Scientist: The target is bacterial tRNA-specific adenosine deaminase: MPPDDEKFMNEALLEAQKAAQIGEIPIGCVIVKDGEIIGRGHNLRESTNDPTAHAEIVAMREARKKISNWRLEGCEVYITLEPCPMCAAALIMAGVKRIVFGAPNRELGACGTVWDFPNDPGFDNHPLVKSGVLRERCEKILVDFMKSLRQQ

The starting nanobody, numbered sequentially along its chain: QVQLVESGGGLVQAGGSLRLSCAASRRAFDDLSMAWFRQAPGKEREFVAKIQAYGGRKTYGDSVKGRFTISRDKGKNTVYLQMDSLKPEDTAVYYCAAGFFILGDWDDDDADYWGQGTQVTVSS

Computed backbone of the complex, before any changes:
Amino acid sequence: MPPDDEKFMNEALLEAQKAAQIGEIPIGCVIVKDGEIIGRGHNLRESTNDPTAHAEIVAMREARKKISNWRLEGCEVYITLEPCPMCAAALIMAGVKRIVFGAPNRELGACGTVWDFPNDPGFDNHPLVKSGVLRERCEKILVDFMKSLRQQ
Amino acid sequence: QVQLVESGGGLVQAGGSLRLSCAASRRAFDDLSMAWFRQAPGKEREFVAKIQAYGGRKTYGDSVKGRFTISRDKGKNTVYLQMDSLKPEDTAVYYCAAGFFILGDWDDDDADYWGQGTQVTVSS
């Protein structure tokens, strides 16, 4: 297993923790180009009243500003929870090279669990997909968040 | 605190219909899958129906497929269970339940929030 995948998934987990600290569902994302993080994001839907403010979309918005380009060609994306259809399509249409996720999204996973957008012939970009990187930790942060909500 | 309140239970003749409602206390329920479970006297709690948080995919227990329909009104933070062609075997306390969409297939131990239950009695 490449050591850089776990390194960058740990960075995505740090973003997920930031979401948990502000009462958002703890999903985090980092976008990497040439071994460097160029975008970071975590779930902000409630905090910003924006239904599209998923970790991936927030990270993409930061990355595009840093490189002054809406295209993210050559980029690798690390996300703690398998992207939903909105985010999977956004990443594919932006031209990302590789999508790495930790925990499967059993209800809305669009990168192999419920749908498989990266391999769908209707798209002209087919990023490589790697699943299960630090999966147990990615699942645990979500389980712990759920336990904290029961006590509120 | 998330609260779930069921209503609409009662006594009905076999072959009849009821609609159960489950009202949620918070808009944060937009991220929660909603489900119905039931428990008859002396039996284990049984999965009835689930509706996903997004997309609205519906799943049903084998014993109710074709007779029950789950639906959701997000504007009212309410999920419904339309129960048609009721049988005496459907007699049970019906519980509304909710959980995060990523926790996978639910059983009784995996749902994060539970209502108090509403009695449905189907007479022969």
């Amino acid at each position: 297993m490449p050591p850089d995948d776990e390194k960058f998934m740990n960075e995505a987990l740090l973003e997920a923790q930031k979401a948990a600290q502000i009462g958002e569902i703890p999903i985090g994302c980092v976008i990497v180009k040439d071994g460097e993080i160029i975008g970071r994001g975590h779930n902000l839907r409630e905090s910003t009243n924006d239904p599209t403010a998923h970790a991936e979309i927030v990270a993409m918005r930061e990355a595009r500003k840093k490189i002054s380009n809406w295209r993210l060609e050559g980029c690798e994306v690390y996300i703690t929870l398998e992207p939903c259809p909105m985010c999977a399509a956004a990443l594919i249409m932006a031209g990302v090279k590789r999508i790495v996720f930790g925990a499967p999204n059993r209800e809305l996973g669009a990168c192999g669990t419920v749908w498989d957008f990266p391999n769908d012939p209707g798209f002209d970009n087919h990023p490589l997909v790697k699943s299960g990187v630090l999966r147990e930790r990615c699942e645990k942060i979500l389980v712990d968040f759920m336990k904290s909500l029961r006590q509120q | 605190q998330v609260q779930l309140v069921e209503s609409g239970g009662g006594l009905v003749q076999a072959g009849g219909s009821l609609r159960l409602s489950c009202a949620a206390s918070r808009r944060a329920f937009d991220d929660l899958s909603m489900a119905w479970f039931r428990q008859a006297p002396g039996k284990e709690r049984e999965f009835v129906a689930k509706i996903q948080a997004y997309g609205g995919r519906k799943t049903y227990g084998d014993s109710v497929k074709g007779r029950f329909t789950i639906s959701r009104d997000k504007g009212k933070n309410t999920v419904y269970l339309q129960m048609d062609s009721l049988k005496p075997e459907d007699t049970a306390v019906y519980y509304c339940a909710a959980g995060f969409f990523i926790l996978g297939d639910w059983d009784d131990d995996d749902a994060d929030y539970w209502g108090q239950g509403t009695q449905v009695t189907v007479s022969s």

Colleague: Every structure and binding outcome here is computed, not measured.

Scientist: Does Phe101→Gly in CDR3 hold the target more firmly than the starting design?

Colleague: Yes, more firmly by prediction, so it becomes the working design. The ring lay against target Leu81 and Glu107, while glycine only grazes Glu107. Lost contact doesn't explain a gain; perhaps the loop settles more easily.

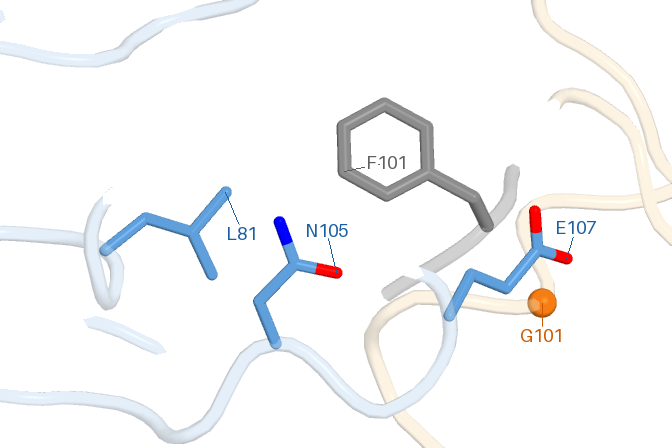
Phe101→Gly near target Leu81 and Glu107, with the old side chain gray, the new orange and target residues blue. Dashes in these pictures mark polar contacts in a single prediction; a bond that most other predictions lack is treated as absent in the text.

Scientist: Does Tyr54→Ser + Ile102→Phe + Asp112→Glu bind more tightly or loosely than that?

Colleague: Far more loosely, the prediction says, with no reliable placement. The original residues touched target Leu108, Leu81 and Arg150, respectively, but the cause can't be singled out.

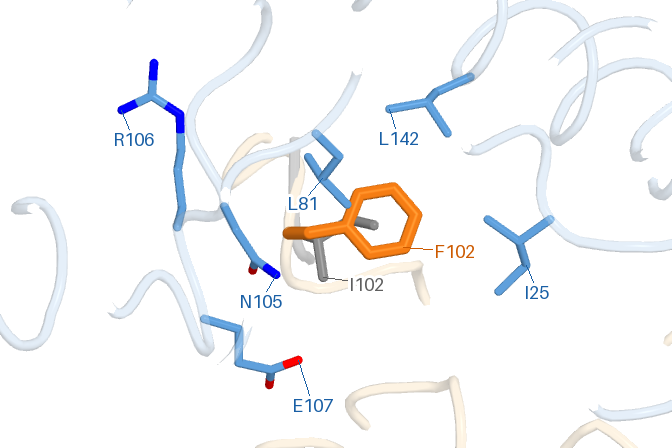
Ile102→Phe near target Ile25, Leu81 and Leu142.

Scientist: Does Asp31→Ile + Gly55→Thr + Phe100→Tyr improve binding?

Colleague: No, predicted binding is far worse, and docking is uncertain. CDR1 loses the charge that paired with target Arg45, and Tyr100 brings a hydroxyl toward nonpolar target Ile25, Phe145 and Met146. Either could hurt.

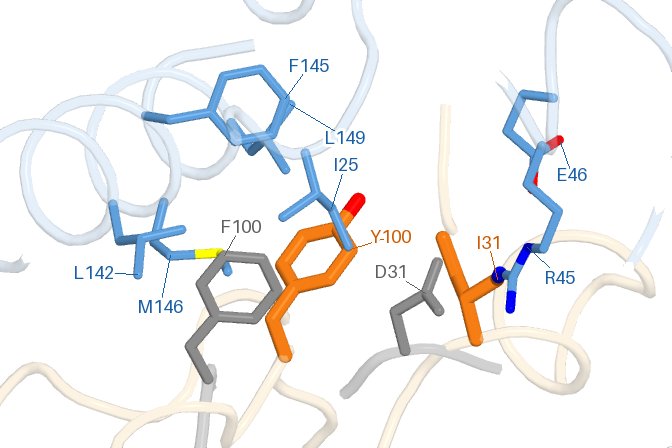
Phe100→Tyr and Asp31→Ile near target Ile25, Arg45 and Phe145.

Scientist: Is the hold firmer with Gln52→Arg + Asp112→Glu?

Colleague: No, it's modelled as much weaker, without a dependable pose. Gln52 lay against target Glu107, and Asp112 paired with target Arg150. Both new charges look suitable, so those contacts offer no explanation.

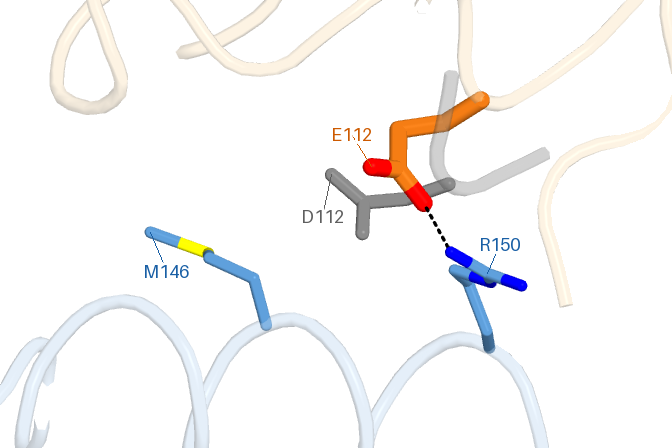
Asp112→Glu near target Met146 and Arg150.

Scientist: Is Ala28→Phe + Ile102→Phe tighter or looser?

Colleague: Tighter, as predicted, and both mutations carry forward. In CDR1, Phe28 reaches target Ile25, Phe145 and Leu149, where alanine had no steady contact. Phe102 keeps Leu81 and the backbone hydrogen bond with target Arg106, adding Ile25 and Leu142. Binder Val2 and Arg27 also engage. Covering more nonpolar surface probably helps.

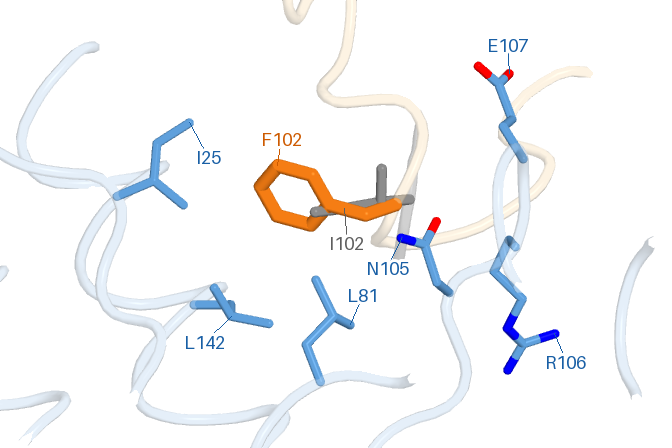
Ile102→Phe near target Ile25, Leu81 and Leu142.

Scientist: Does Phe28→Asn + Tyr54→Met + Phe100→Met bind better?

Colleague: No, far worse in the model. Asn28 leaves the nonpolar patch, Met54 loses tyrosine's hydrogen bond to target Arg45, and Met100 trades target Leu149 for Ile25. Binder Val2 and Arg27 let go too. Losing the rings plausibly loosens that whole edge.

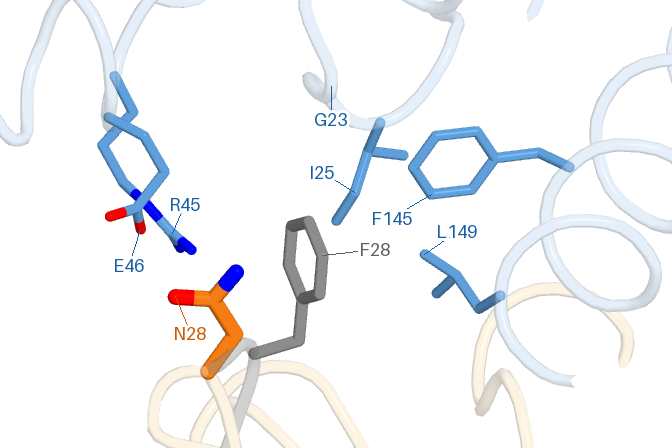
Phe28→Asn near target Ile25, Phe145 and Leu149.

Scientist: Does Asp31→Asn + Ser33→Arg strengthen the hold?

Colleague: No, it's predicted to be about as firm, so the working design stays. Position 31's salt bridge to target Arg45 becomes a hydrogen bond, while position 33's hydrogen bond to target Glu107 becomes a salt bridge. These may cancel.

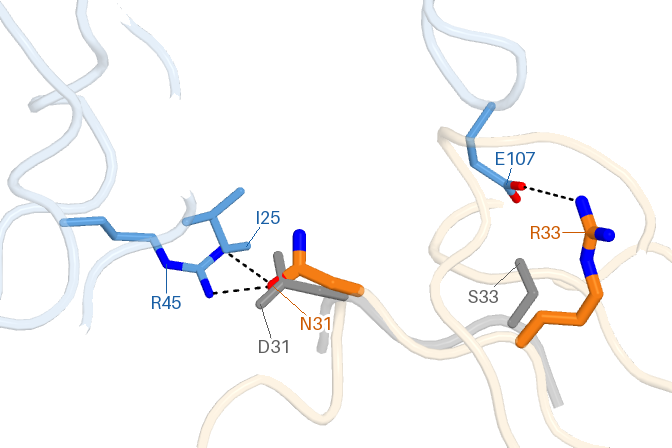
Asp31→Asn and Ser33→Arg near target Arg45 and Glu107.

Scientist: Tighter or looser with Ser33→Ala + Tyr54→Phe + Phe102→Gly?

Colleague: Looser, by prediction. Removing the hydroxyls costs hydrogen bonds to target Glu107 and Arg45. Gly102 keeps its backbone bond but gives up target Ile25, Leu81 and Leu142. Binder Phe100 picks up some of that surface, apparently without making up the losses.

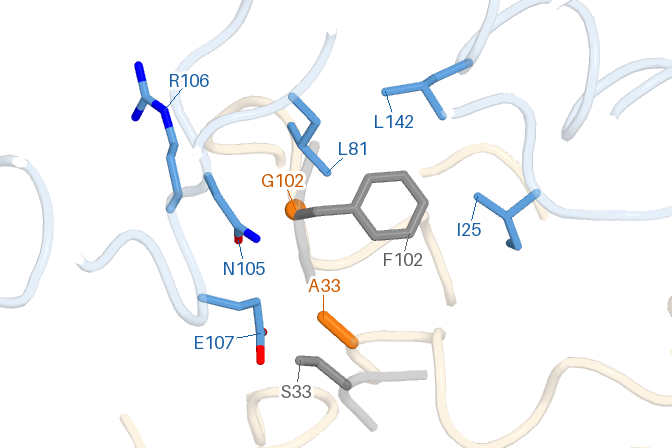
Phe102→Gly and Ser33→Ala near target Leu81, Glu107 and Leu142.

Scientist: Does Met34→Val + Gln52→Arg help?

Colleague: Yes, computed binding goes up, and both are kept. In CDR2, Arg52 turns a simple contact with target Glu107 into a salt bridge, although binder Ser33 and Ala53 lose their hydrogen bonds there. Position 34 has no steady target contact either way, so any contribution is probably indirect.

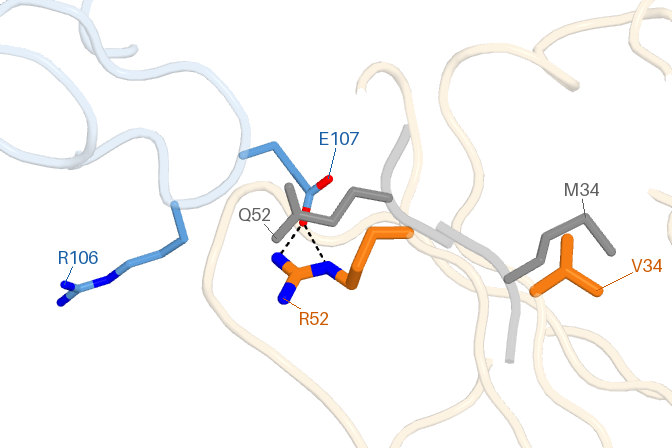
Gln52→Arg and Met34→Val, with target Arg106 and Glu107.

Scientist: Is Ala53→Gly + Phe102→Gly + Asp112→Ala any firmer?

Colleague: No, it's expected to be far weaker, with no trustworthy pose. Ala53 made little contact, but the other mutations remove the ring against target Ile25, Leu81 and Met146, and the charge facing Arg150.

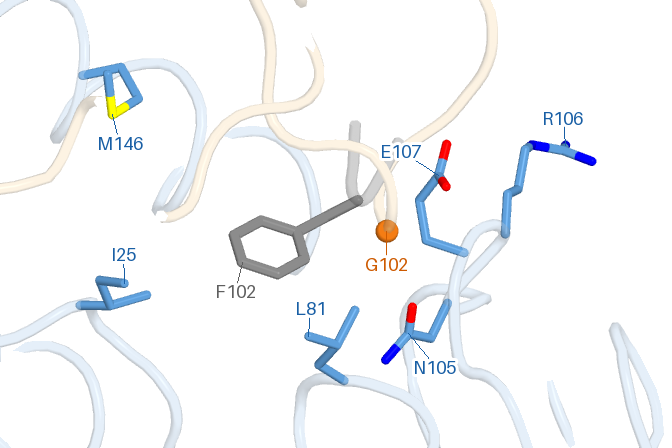
Phe102→Gly near target Ile25, Leu81 and Met146.

Scientist: Which way does Phe28→Glu + Phe102→Ile move binding?

Colleague: Toward much looser, in a prediction that can't settle on a placement. Both rings covering target Ile25 go, and glutamate's charge probably suits the patch around Phe145 and Leu149 poorly.

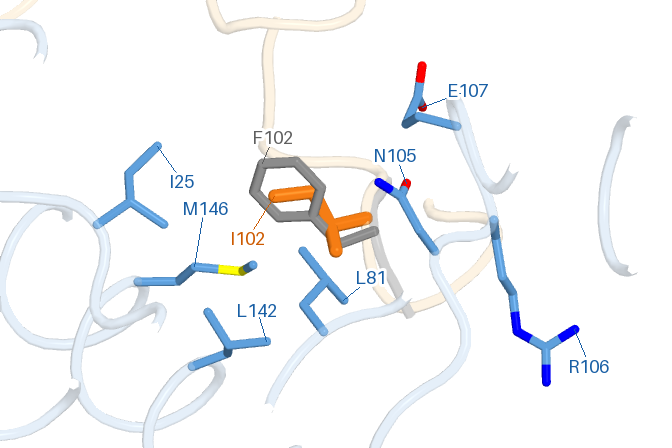
Phe102→Ile near target Ile25, Leu81 and Met146.

Scientist: Any improvement from Arg27→Gly + Phe102→Tyr + Asp112→Ala?

Colleague: No, modelled binding falls steeply, and the pose is unreliable. The side chains bonding to target Gly23's backbone and Arg150 disappear, while Tyr102 adds a hydroxyl at a greasy site. Their shares can't be separated.

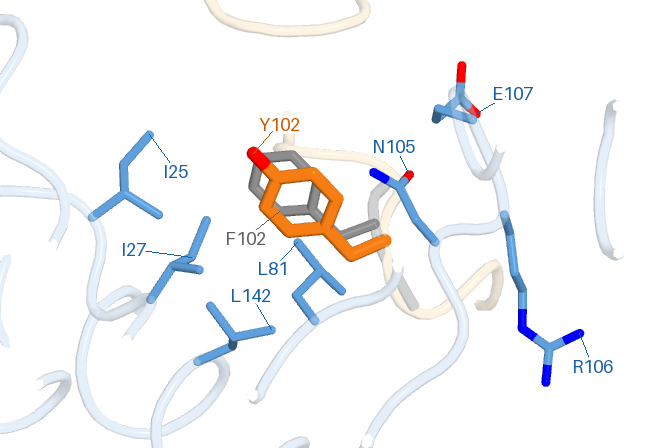
Phe102→Tyr near target Ile25, Leu81 and Leu142.

Scientist: Does Tyr54→Ser + Trp106→Ile + Asp112→Glu grip more firmly?

Colleague: Yes, the predicted grip is firmer, and all three join the working design. The longer Glu112 keeps the salt bridge to target Arg150 and also lies along Met146, Lys147 and Arg150. Ser54 adds a backbone hydrogen bond to target Glu107, while binder position 106 has no steady contact before or after. Ser54 and Glu112 both appeared in a much weaker mutant earlier, so context seems to matter.

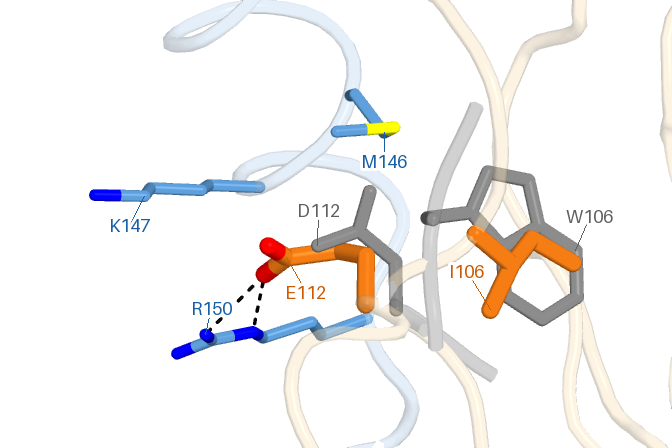
Asp112→Glu and Trp106→Ile, with target Met146, Lys147 and Arg150.

Scientist: Is Leu103→Glu + Tyr113→Phe tighter or looser?

Colleague: Far looser in the model, and the binder shifts. Leu103 rested on target Leu142, Val143 and Met146; glutamate abandons them, probably because burying a charge is costly. Phe113 loses tyrosine's hydrogen bond to Met146's backbone, along with contact with target Leu149 and Arg150.

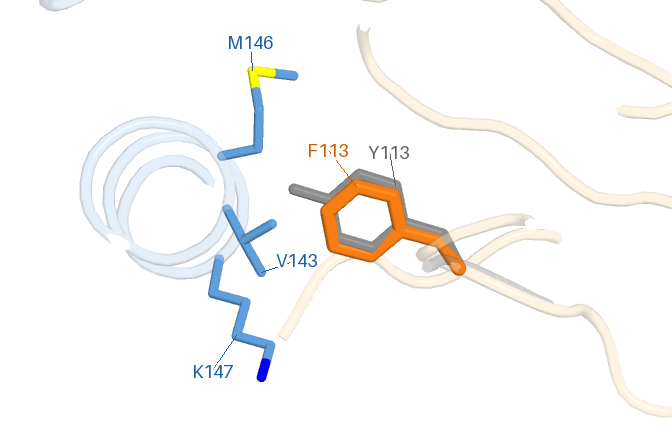
Tyr113→Phe near target Val143, Met146 and Lys147, with the old binder laid onto the new pose.

Scientist: Does Arg52→Asn + Gly99→Met + Tyr113→Phe raise binding?

Colleague: Yes, predicted binding rises, and all three stay. Asn52 replaces the salt bridge to target Glu107 with a hydrogen bond and close contact, and Met99 only brushes target Met146. Phe113 loses its hydrogen bond but stays against target Met146, Leu149 and Arg150, which points to Glu103 as the previous mutant's trouble. Binder Phe100 gains target Ile25, though the source of the improvement is unclear.

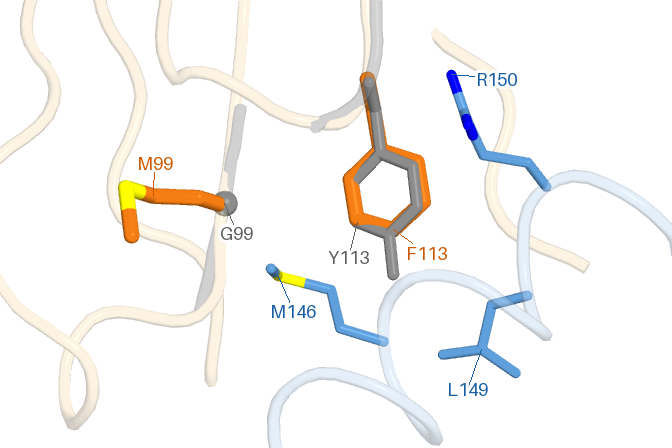
Tyr113→Phe and Gly99→Met near target Met146, Leu149 and Arg150.

Scientist: Is the target held more firmly with Phe28→Asp + Asn52→Leu + Phe102→Tyr?

Colleague: No, far less firmly by prediction, with no convincing placement. Each may be a mismatch: Asp28 brings charge toward target Ile25, Phe145 and acidic Glu46, Leu52's side chain cannot hydrogen-bond to target Glu107, and Tyr102 adds polarity near target Leu81.

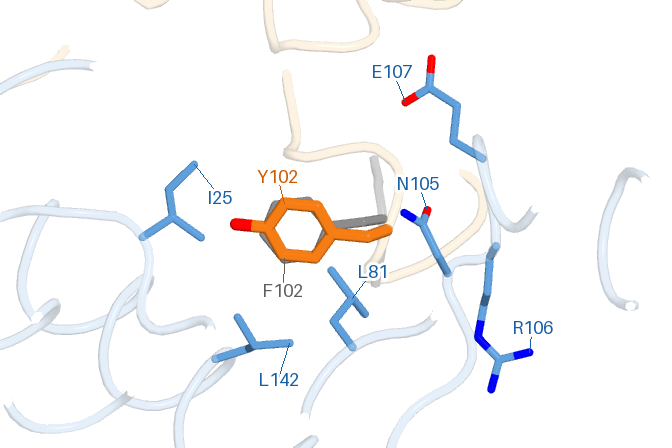
Phe102→Tyr near target Ile25, Leu81 and Leu142.

Scientist: Does Ala53→Tyr + Leu103→Phe + Phe113→Tyr tighten or loosen it?

Colleague: It loosens the computed binding greatly. Tyr53 reaches target Leu108 but loses a backbone bond to Glu107, Phe103 touches the same residues as leucine, and Tyr113 regains its hydrogen bond. Binder Phe100 leaves target Phe145, and Asp31 nears the like-charged target Glu46. Crowding is possible, but the contacts hardly explain so large a drop.

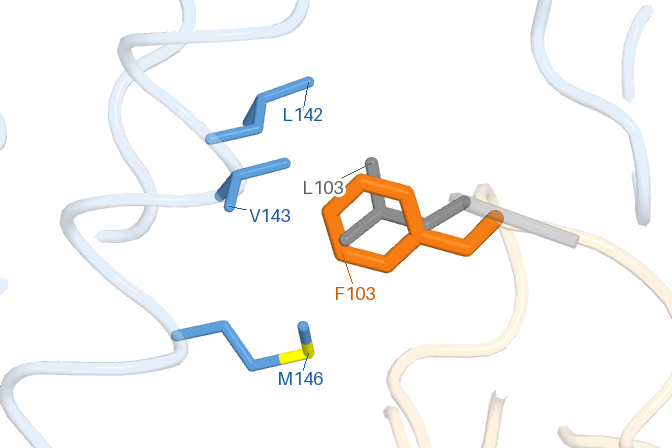
Leu103→Phe near target Leu142, Val143 and Met146.

Scientist: Does Arg57→Phe make it bind better?

Colleague: No, predicted binding stays about the same, and it isn't kept. This CDR2 arginine only skimmed target Arg106, and phenylalanine makes no steady contact, so little seems at stake.

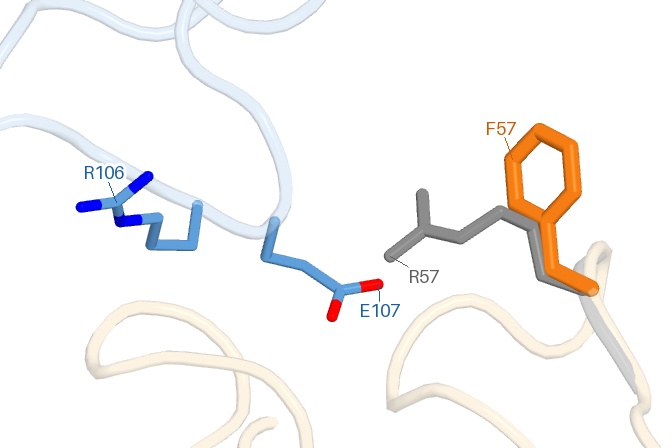
Arg57→Phe, with target Arg106 and Glu107.

Scientist: Which design is best overall?

Colleague: The one carrying Ala28→Phe + Met34→Val + Gln52→Asn + Tyr54→Ser + Gly99→Met + Phe101→Gly + Ile102→Phe + Trp106→Ile + Asp112→Glu + Tyr113→Phe. It's predicted to bind far better than the start, with a confidently modelled interface: QVQLVESGGGLVQAGGSLRLSCAASRRFFDDLSVAWFRQAPGKEREFVAKINASGGRKTYGDSVKGRFTISRDKGKNTVYLQMDSLKPEDTAVYYCAAMFGFLGDIDDDDAEFWGQGTQVTVSS

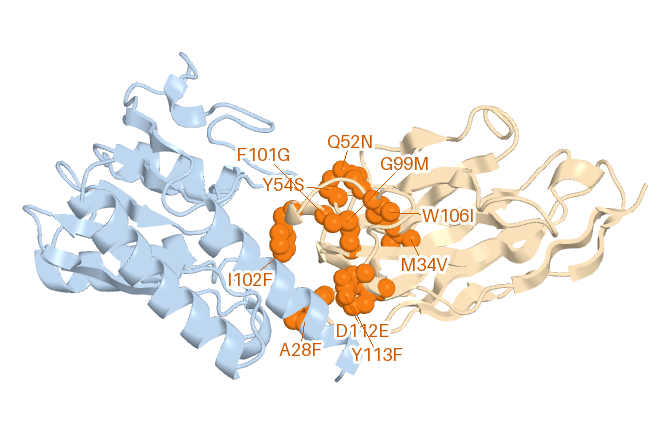
The final complex, with the target pale blue, the binder pale orange and side chains that differ from the start as orange spheres.

Scientist: What does this target want from a binder?

Colleague: The predictions favor a nonpolar core: binder Phe28, Phe100 and Phe102 around target Ile25, together covering Leu81, Leu142, Phe145 and Leu149, with Leu103 and Phe113 along the helix bearing target Met146. Glycine is preferred to phenylalanine at binder position 101.

Around that core, they favor polar partners: an acid at 112 for target Arg150, Asp31 or possibly asparagine for target Arg45, Arg27 for target Gly23's backbone, and hydrogen bonding from positions 52 to 54 to target Glu107.

They disfavor charge or added polarity at 28, 100, 102 and 103, shrinking 102, removing the acid at 112, and extra bulk at 53 and 103 together. Most mutations came in groups, so these preferences are inferences that can depend on the surrounding sequence.